This site on the rosid sister chromatid cohesion protein PDS5-like asks a binder to cover a greasy helical surface while accommodating the charges around it. Tryptophan, phenylalanine and aliphatic side chains lie beside several carboxylates and an arginine, and burying a charge without a partner is costly. All complex structures here are predicted, and each effect on binding is inferred from those models rather than measured.

Target sequence: MAPSSSSFARPLAVQLKLVGNGLLNAPSCVDELLALLNDAEDLLANVDQGQSIPRLDSLLPVMKALIADSLLKHSVEGVRVSVAYCLSEIMRISAPEEPYNDDQMKVIFELIVESFSKLSQASTQFYEKTLSILETVARVKACLLMLDLKCDTLVVQMFQNFWAFIRSDPTDDVLWAVEQIMTDILSE

Starting minibinder: MTEKEKKYAKFIIKYLRKLARILEKKGKISEEAIEFFMKRAEKIDNLNDMIDYIFWFFDKLEKKN

Computed backbone of the complex, before any changes:
């Protein structure tokens, strides 16, 4: 049975360290890799916002694993979307602190903006996870960092992904996140 | 255009104008090019054609970099 609200499950810190170490030695089998990434997603979603990354030693293995080229540039789309989701949660956890250096953050934003192209594909299996990424980065204002990093081409690409999303006729519930990101970027 | 499409067109034009101003301040596009681009985009009476024109414009701008 999945863990309940009782305390018999392993502490979150231990589970994060185990999953991170597993991702550092990522399985070659895609199904096993996706299962580990899904575990990481669930665990990261349970970490409170505003944590200082250095004070959470349990996050260090997963943070290191997620920025490996083998994961960031993985050939399987579902892996890249799962990596983007985990990274959006790490940005939420560390906000307003930058969890990675500037060069690493640029590559992370490339992946996140790539994932936003999935929003216009409402029938895709990735739509809900991509929508969660969008809502998370909107709430924590993560895209403001793109201006500081001078990612102008990527900002334009992101807006174009948003036009494609609007053309797909999304519900009003989800347009708030697009509007928030655009407003934040354009108020500077 | 339907009423819903008019809503989306207004939304797109609003944020497109603001984005173009930022790119002009950064030297990525001239004020004259913005005026030409925006006037044409605003006159397009079909939402999909407007969005296609916007995609074409930014593709051309990117290729000049």

The 65-residue binder meets the target with helices 1 and 3. Residues numbered up to 65 are the binder's, and those above 150 are the target's. Each trial is compared with the parent sequence, the best design up to that point.

## Trial 1: I12D

Ile12, in binder helix 1, packs against the target's Trp163 and Ile166. With I12D, predicted affinity decreases sharply, and no reliable pose emerges. The likely cause is a carboxylate pressed against nonpolar side chains that cannot replace its lost water.

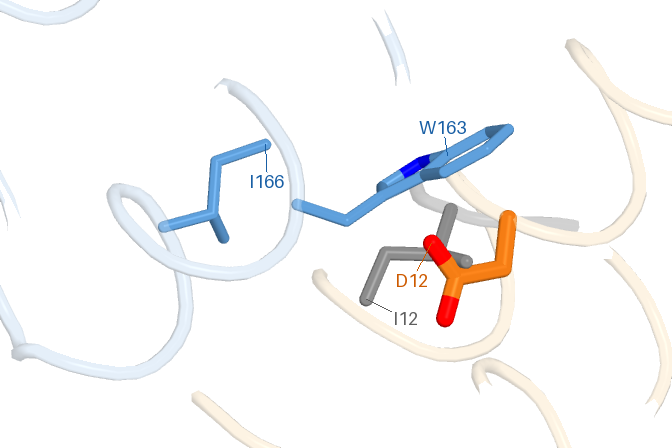
I12D beside target Trp163 and Ile166, with the old side chain gray, the new one orange and target residues blue. These views use one predicted model apiece and draw its polar contacts as dashes; only those that persist from model to model count as bonds in the text.

## Trial 2: Y8F+K18E+F55L

In helix 1, Tyr8 rests on target Ile166 and Asp169, hydrogen bonding to the latter, and Lys18 touches Leu186. Phe55, in helix 3, covers Gln160, Trp163 and Ala164. The predicted effect is strongly negative, leaving the binder's placement uncertain. Losing a hydroxyl, reversing a charge and shrinking an aromatic contact could each contribute.

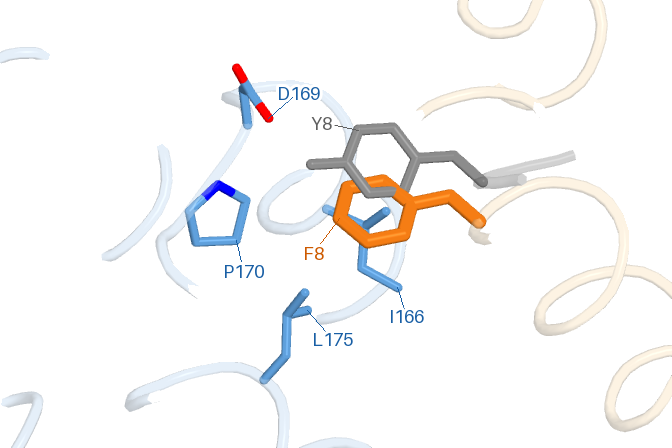
Y8F with target Ile166, Asp169, Pro170 and Leu175.

## Trial 3: Y8Q+Y15L+I54F

Besides Tyr8, the partner of target Asp169, this changes Tyr15, which packs on Trp163, Glu179, Met182 and Leu186 and hydrogen bonds to Glu179 and Thr183. Ile54, in helix 3, only grazes Trp163. The variant is predicted to bind far more weakly and has no dependable pose. Removing both tyrosines may cost too much, or Phe54 may crowd the tryptophan.

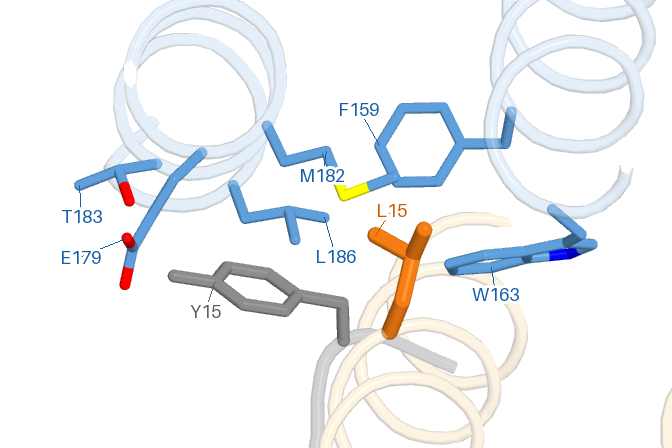
Y15L, laid onto the earlier design's pose, near target Trp163, Glu179, Met182, Thr183 and Leu186.

## Trial 4: I12L+K28I+I51V

Ile12 sits on target Trp163 and Ile166, the loop residue Lys28 brushes Asp152, and Ile51 in helix 3 leans on Arg167. Together the mutations are expected to hurt. The model settles on no convincing pose, so the cause is unclear, though even conservative swaps can disturb a close fit.

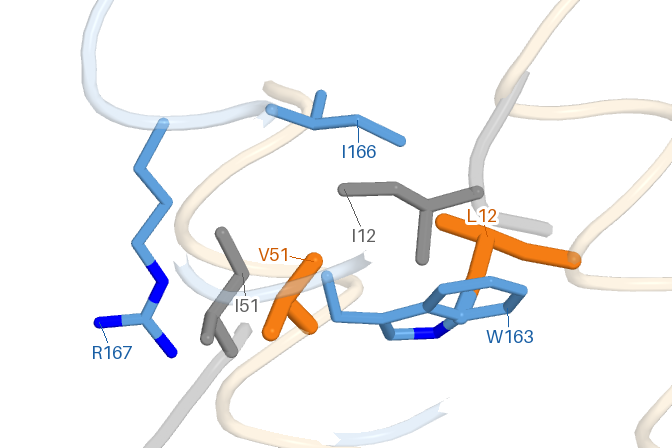
I12L and I51V with target Trp163, Ile166 and Arg167.

## Trial 5: I51T

Ile51 offers target Arg167 only nonpolar packing. With threonine there, the modelled interface improves, and I51T enters the parent sequence.

Thr51 keeps the packing and adds a hydrogen bond to Arg167. Nearby, Leu47 now touches that arginine, Asn48 trades its packing there for a backbone hydrogen bond, and Ile54 settles on Trp163. Lys7 loses its salt bridge to Asp172. A small polar side chain probably suits the arginine better and lets helix 3 seat more closely.

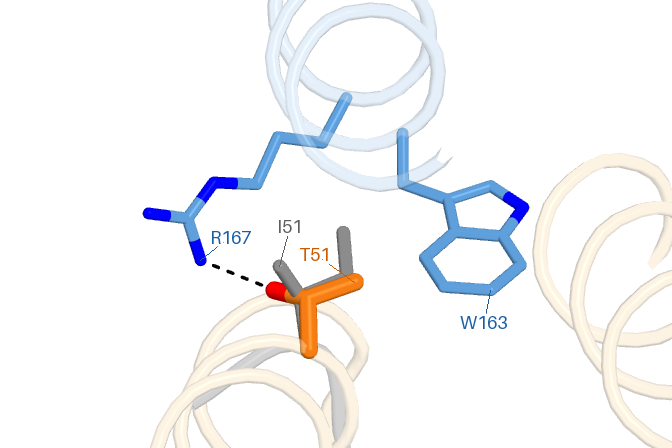
I51T with target Trp163 and Arg167.

## Trial 6: F11Y+I22M+F55I

Phe11 in helix 1 contacts target Ile166, Glu179 and Met182, Ile22 touches Leu186, and Phe55 spans Gln160, Trp163 and Ala164. Predicted affinity decreases steeply.

Tyr11 hydrogen bonds to the Glu179 backbone but leaves Met182, while Met22 stays on Leu186. Ile55 retains only Gln160, adding a backbone hydrogen bond, and Glu62 reaches Thr153. The new bonds apparently fail to repay the lost hydrophobic cover, although no mutation can be singled out.

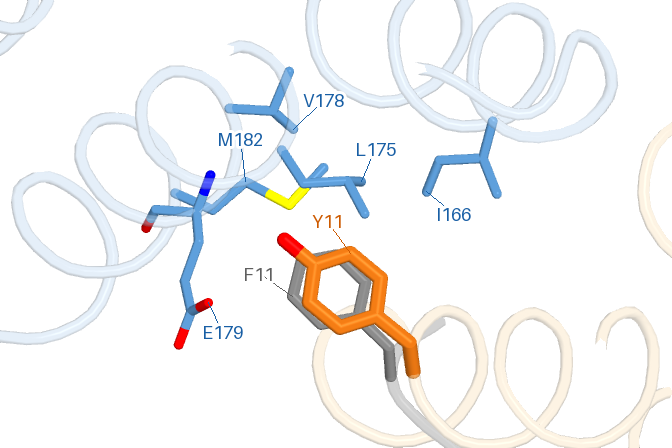
F11Y with target Ile166, Leu175, Val178, Glu179 and Met182.

## Trial 7: Y15T+D49E+I54V

In the parent sequence, Tyr15 packs on target Met182 and Leu186 and hydrogen bonds to Thr183. In helix 3, Asp49 has no lasting target contact and Ile54 touches Trp163. This variant is predicted to bind much more tightly, and all three mutations are carried forward.

Thr15 keeps Met182 and Leu186 while hydrogen bonding to Trp163. Val54 still touches the tryptophan, and Glu49 stays clear of the target. Smaller residues may let the helices close around Trp163, but the credit belongs to the set. Thr51 loses its hydrogen bond to Arg167, so that bond seems dispensable.

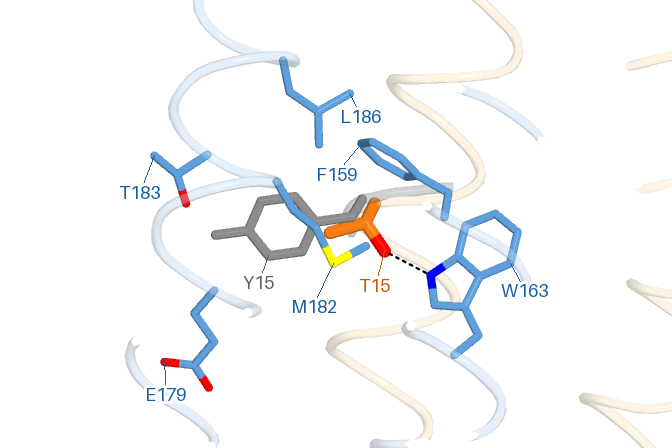
Y15T near target Phe159, Trp163, Met182, Thr183 and Leu186.

## Trial 8: E62V

Glu62, near the end of helix 3, makes only glancing contact with target Thr153. The modelled interface deteriorates badly. Val62 just grazes Val156, so the contacts do not explain the loss. Valine's poor helix propensity or the missing surface charge may matter.

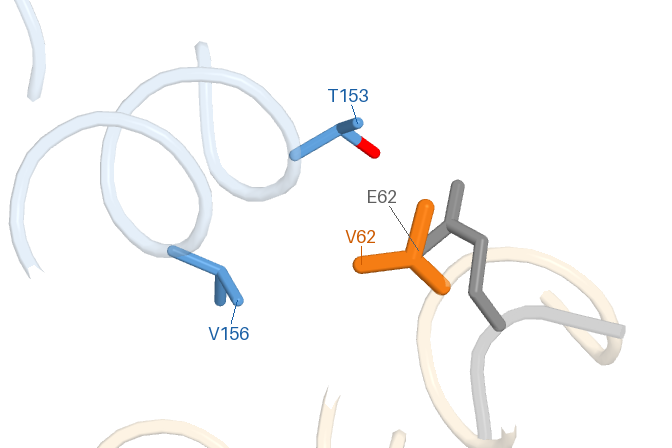
E62V with target Thr153 and Val156.

## Trial 9: T51Y

Thr51 lies against target Arg167. Tyrosine here is expected to hurt greatly, and the binder can no longer be placed with confidence. Aromatic rings often stack well on arginine, but this position probably lacks the room.

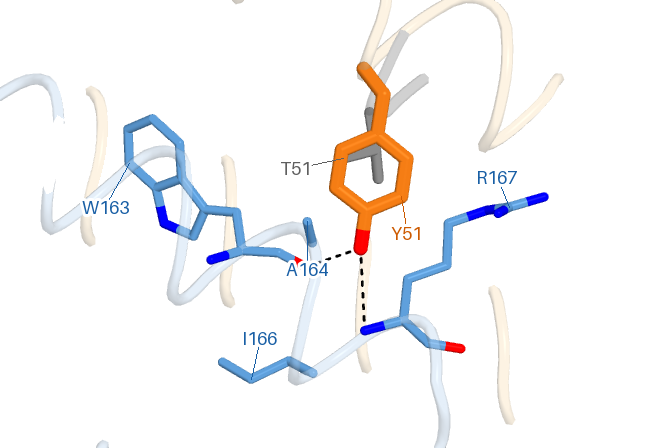
T51Y with target Trp163, Ala164, Ile166 and Arg167.

## Trial 10: L47Y

Leu47, early in helix 3, also packs on target Arg167. The predicted effect of L47Y is negative and large. Tyr47 keeps that contact and Thr51 regains its hydrogen bond, but the backbone bond from Asn48 to Arg167 disappears. The bulkier ring may shift the helix against the arginine.

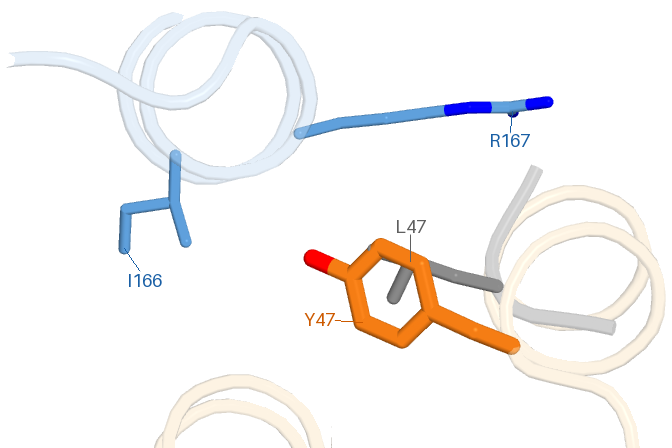
L47Y with target Ile166 and Arg167.

## Trial 11: L19A

Leu19, in helix 1, packs on target Val156 and Phe159. Predicted affinity is essentially unchanged, and the parent sequence keeps leucine.

Ala19 touches only Val156. Further along the helix, Lys4 and Tyr8 let go of Asp169, while Lys4 pairs with Asp172 and Lys7 with Glu179. These salt bridges may offset the lost packing.

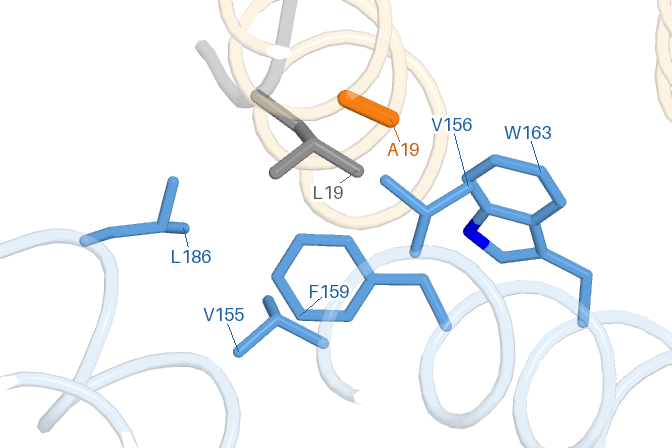
L19A with target Val155, Val156, Phe159, Trp163 and Leu186.

## Trial 12: Y8D+V54P+E62H

Tyr8 packs on target Ile166 and hydrogen bonds to Asp169, Val54 touches Trp163, and Glu62 skims Thr153. The combination is predicted to bind much more weakly, with no trustworthy pose. Asp8 would face another carboxylate and proline would interrupt helix 3, so either could be responsible.

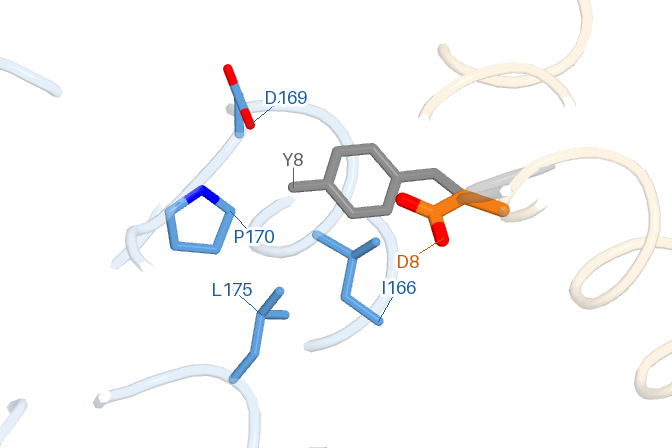
Y8D, laid onto the earlier design's pose, with target Ile166, Asp169, Pro170 and Leu175.

## Trial 13: K28V+N48D+D52E

Lys28 is at the fringe of target Asp152. In helix 3, Asn48 makes a backbone hydrogen bond to Arg167 and Asp52 forms a salt bridge with it. Predicted affinity decreases substantially.

Asp48 takes over the salt bridge, Glu52 and Val28 have no steady target contact, and Ile12 gains Ile166. Charge pairing with Arg167 may depend on exact geometry, though removing the lysine near Asp152 could also contribute.

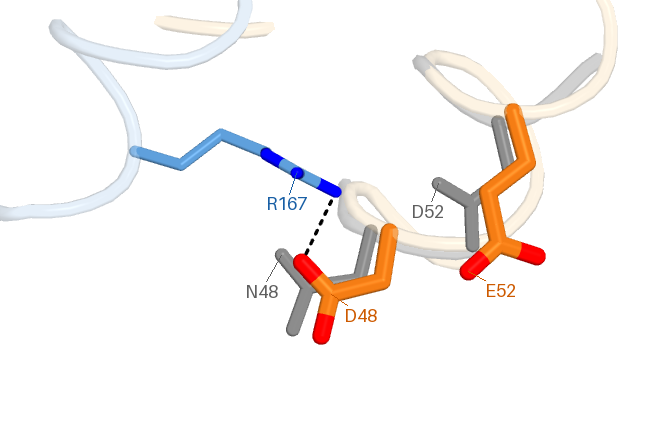
N48D and D52E with target Arg167.

## Trial 14: K18V

Lys18 rests against target Leu186. With valine in its place, the modelled interface deteriorates markedly.

Val18 actually reaches more of the target: Phe159, Met182, Ile185 and Leu186. Other contacts shift too. Lys7 gains Asp172, Tyr8 gains Pro170 and Phe11 exchanges Glu179 for Leu175, while Ile12 loses Trp163 and Thr15 loses Leu186. The short, branched side chain may draw helix 1 into a poorer position.

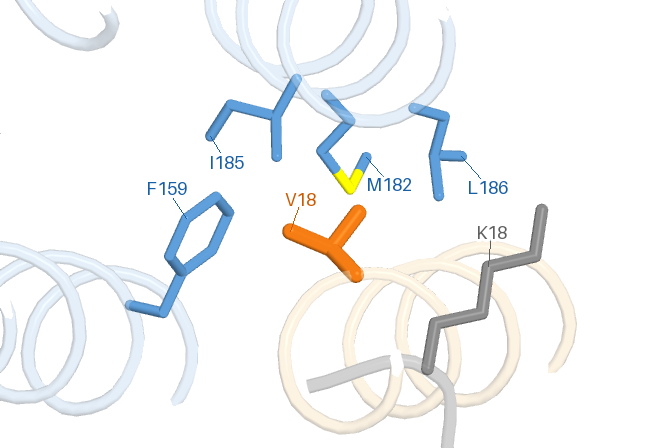
K18V with target Phe159, Met182, Ile185 and Leu186.

## Trial 15: Y8H+K18L+A20L

Tyr8 contacts target Ile166 and Asp169, Lys18 touches Leu186, and Ala20, also in helix 1, has no regular partner on the target. The predicted effect is positive, and all three mutations are kept.

His8 preserves both the packing and the hydrogen bond to Asp169. Leu18 stays on Leu186, and Leu20 remains off the interface. Ile12 gains Ile166, and Asn48 packs on Arg167. Leucine favors helices more than valine does and may supply a nonpolar contact without displacing helix 1, but the individual contributions are unresolved.

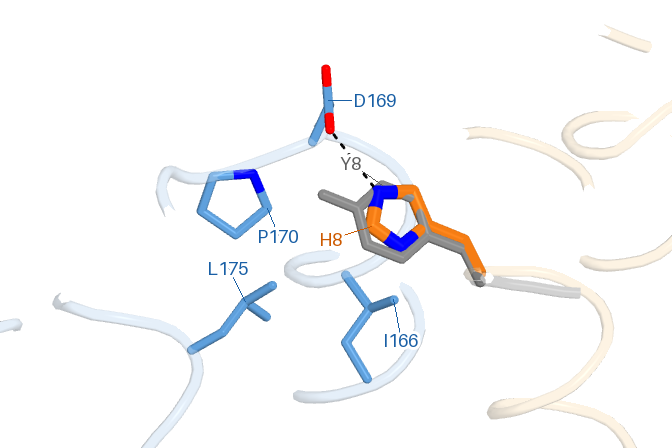
Y8H with target Ile166, Asp169, Pro170 and Leu175.

## The resulting design

The best design overall carries Y8H+Y15T+K18L+A20L+D49E+I51T+I54V. It has a confidently modelled interface and is predicted to bind far more tightly than the starting binder.

Final sequence: MTEKEKKHAKFIIKTLRLLLRILEKKGKISEEAIEFFMKRAEKIDNLNEMTDYVFWFFDKLEKKN

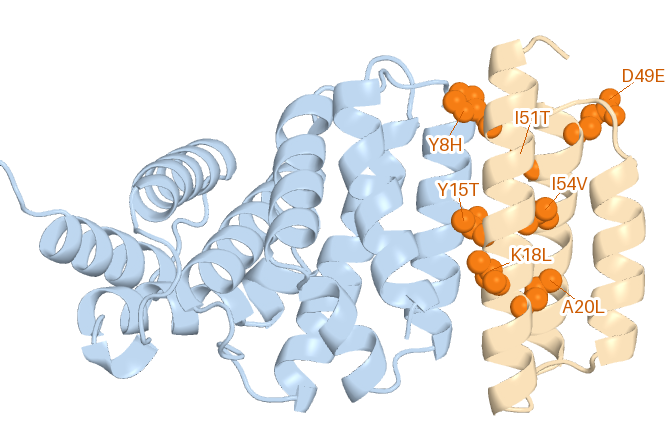
The final complex, with the target pale blue, the binder pale orange and side chains that differ from the start as orange spheres.

## What this target wants

The predictions favor a mostly nonpolar enclosure of target Trp163, built from binder Ile12, Leu16, Leu19, Val54, Phe55 and Phe58. They also favor a compact threonine at 15 that hydrogen bonds to the tryptophan, although it arrives with other mutations. Phe11 covers target Ile166 and Met182, and Leu18 and Ile22 cover Leu186. Position 19 tolerates alanine.

At the rim, the models favor complementary polar groups. Lys4 and a hydrogen-bonding ring at 8 meet target Asp169, while Lys26 and Lys28 meet Asp152. Target Arg167 is best served by a small polar residue at 51, with Leu47, Asn48 and Asp52 around it.

The predictions argue against a carboxylate at 12, tyrosine at 47 or 51, and valine at 18 or 62. Replacing Phe55, rearranging the acids near Arg167 and putting proline in helix 3 also look risky, though each appears only in combination. An added contact or hydrogen bond is not enough to raise predicted affinity, and seems most useful when the packing around Trp163 survives.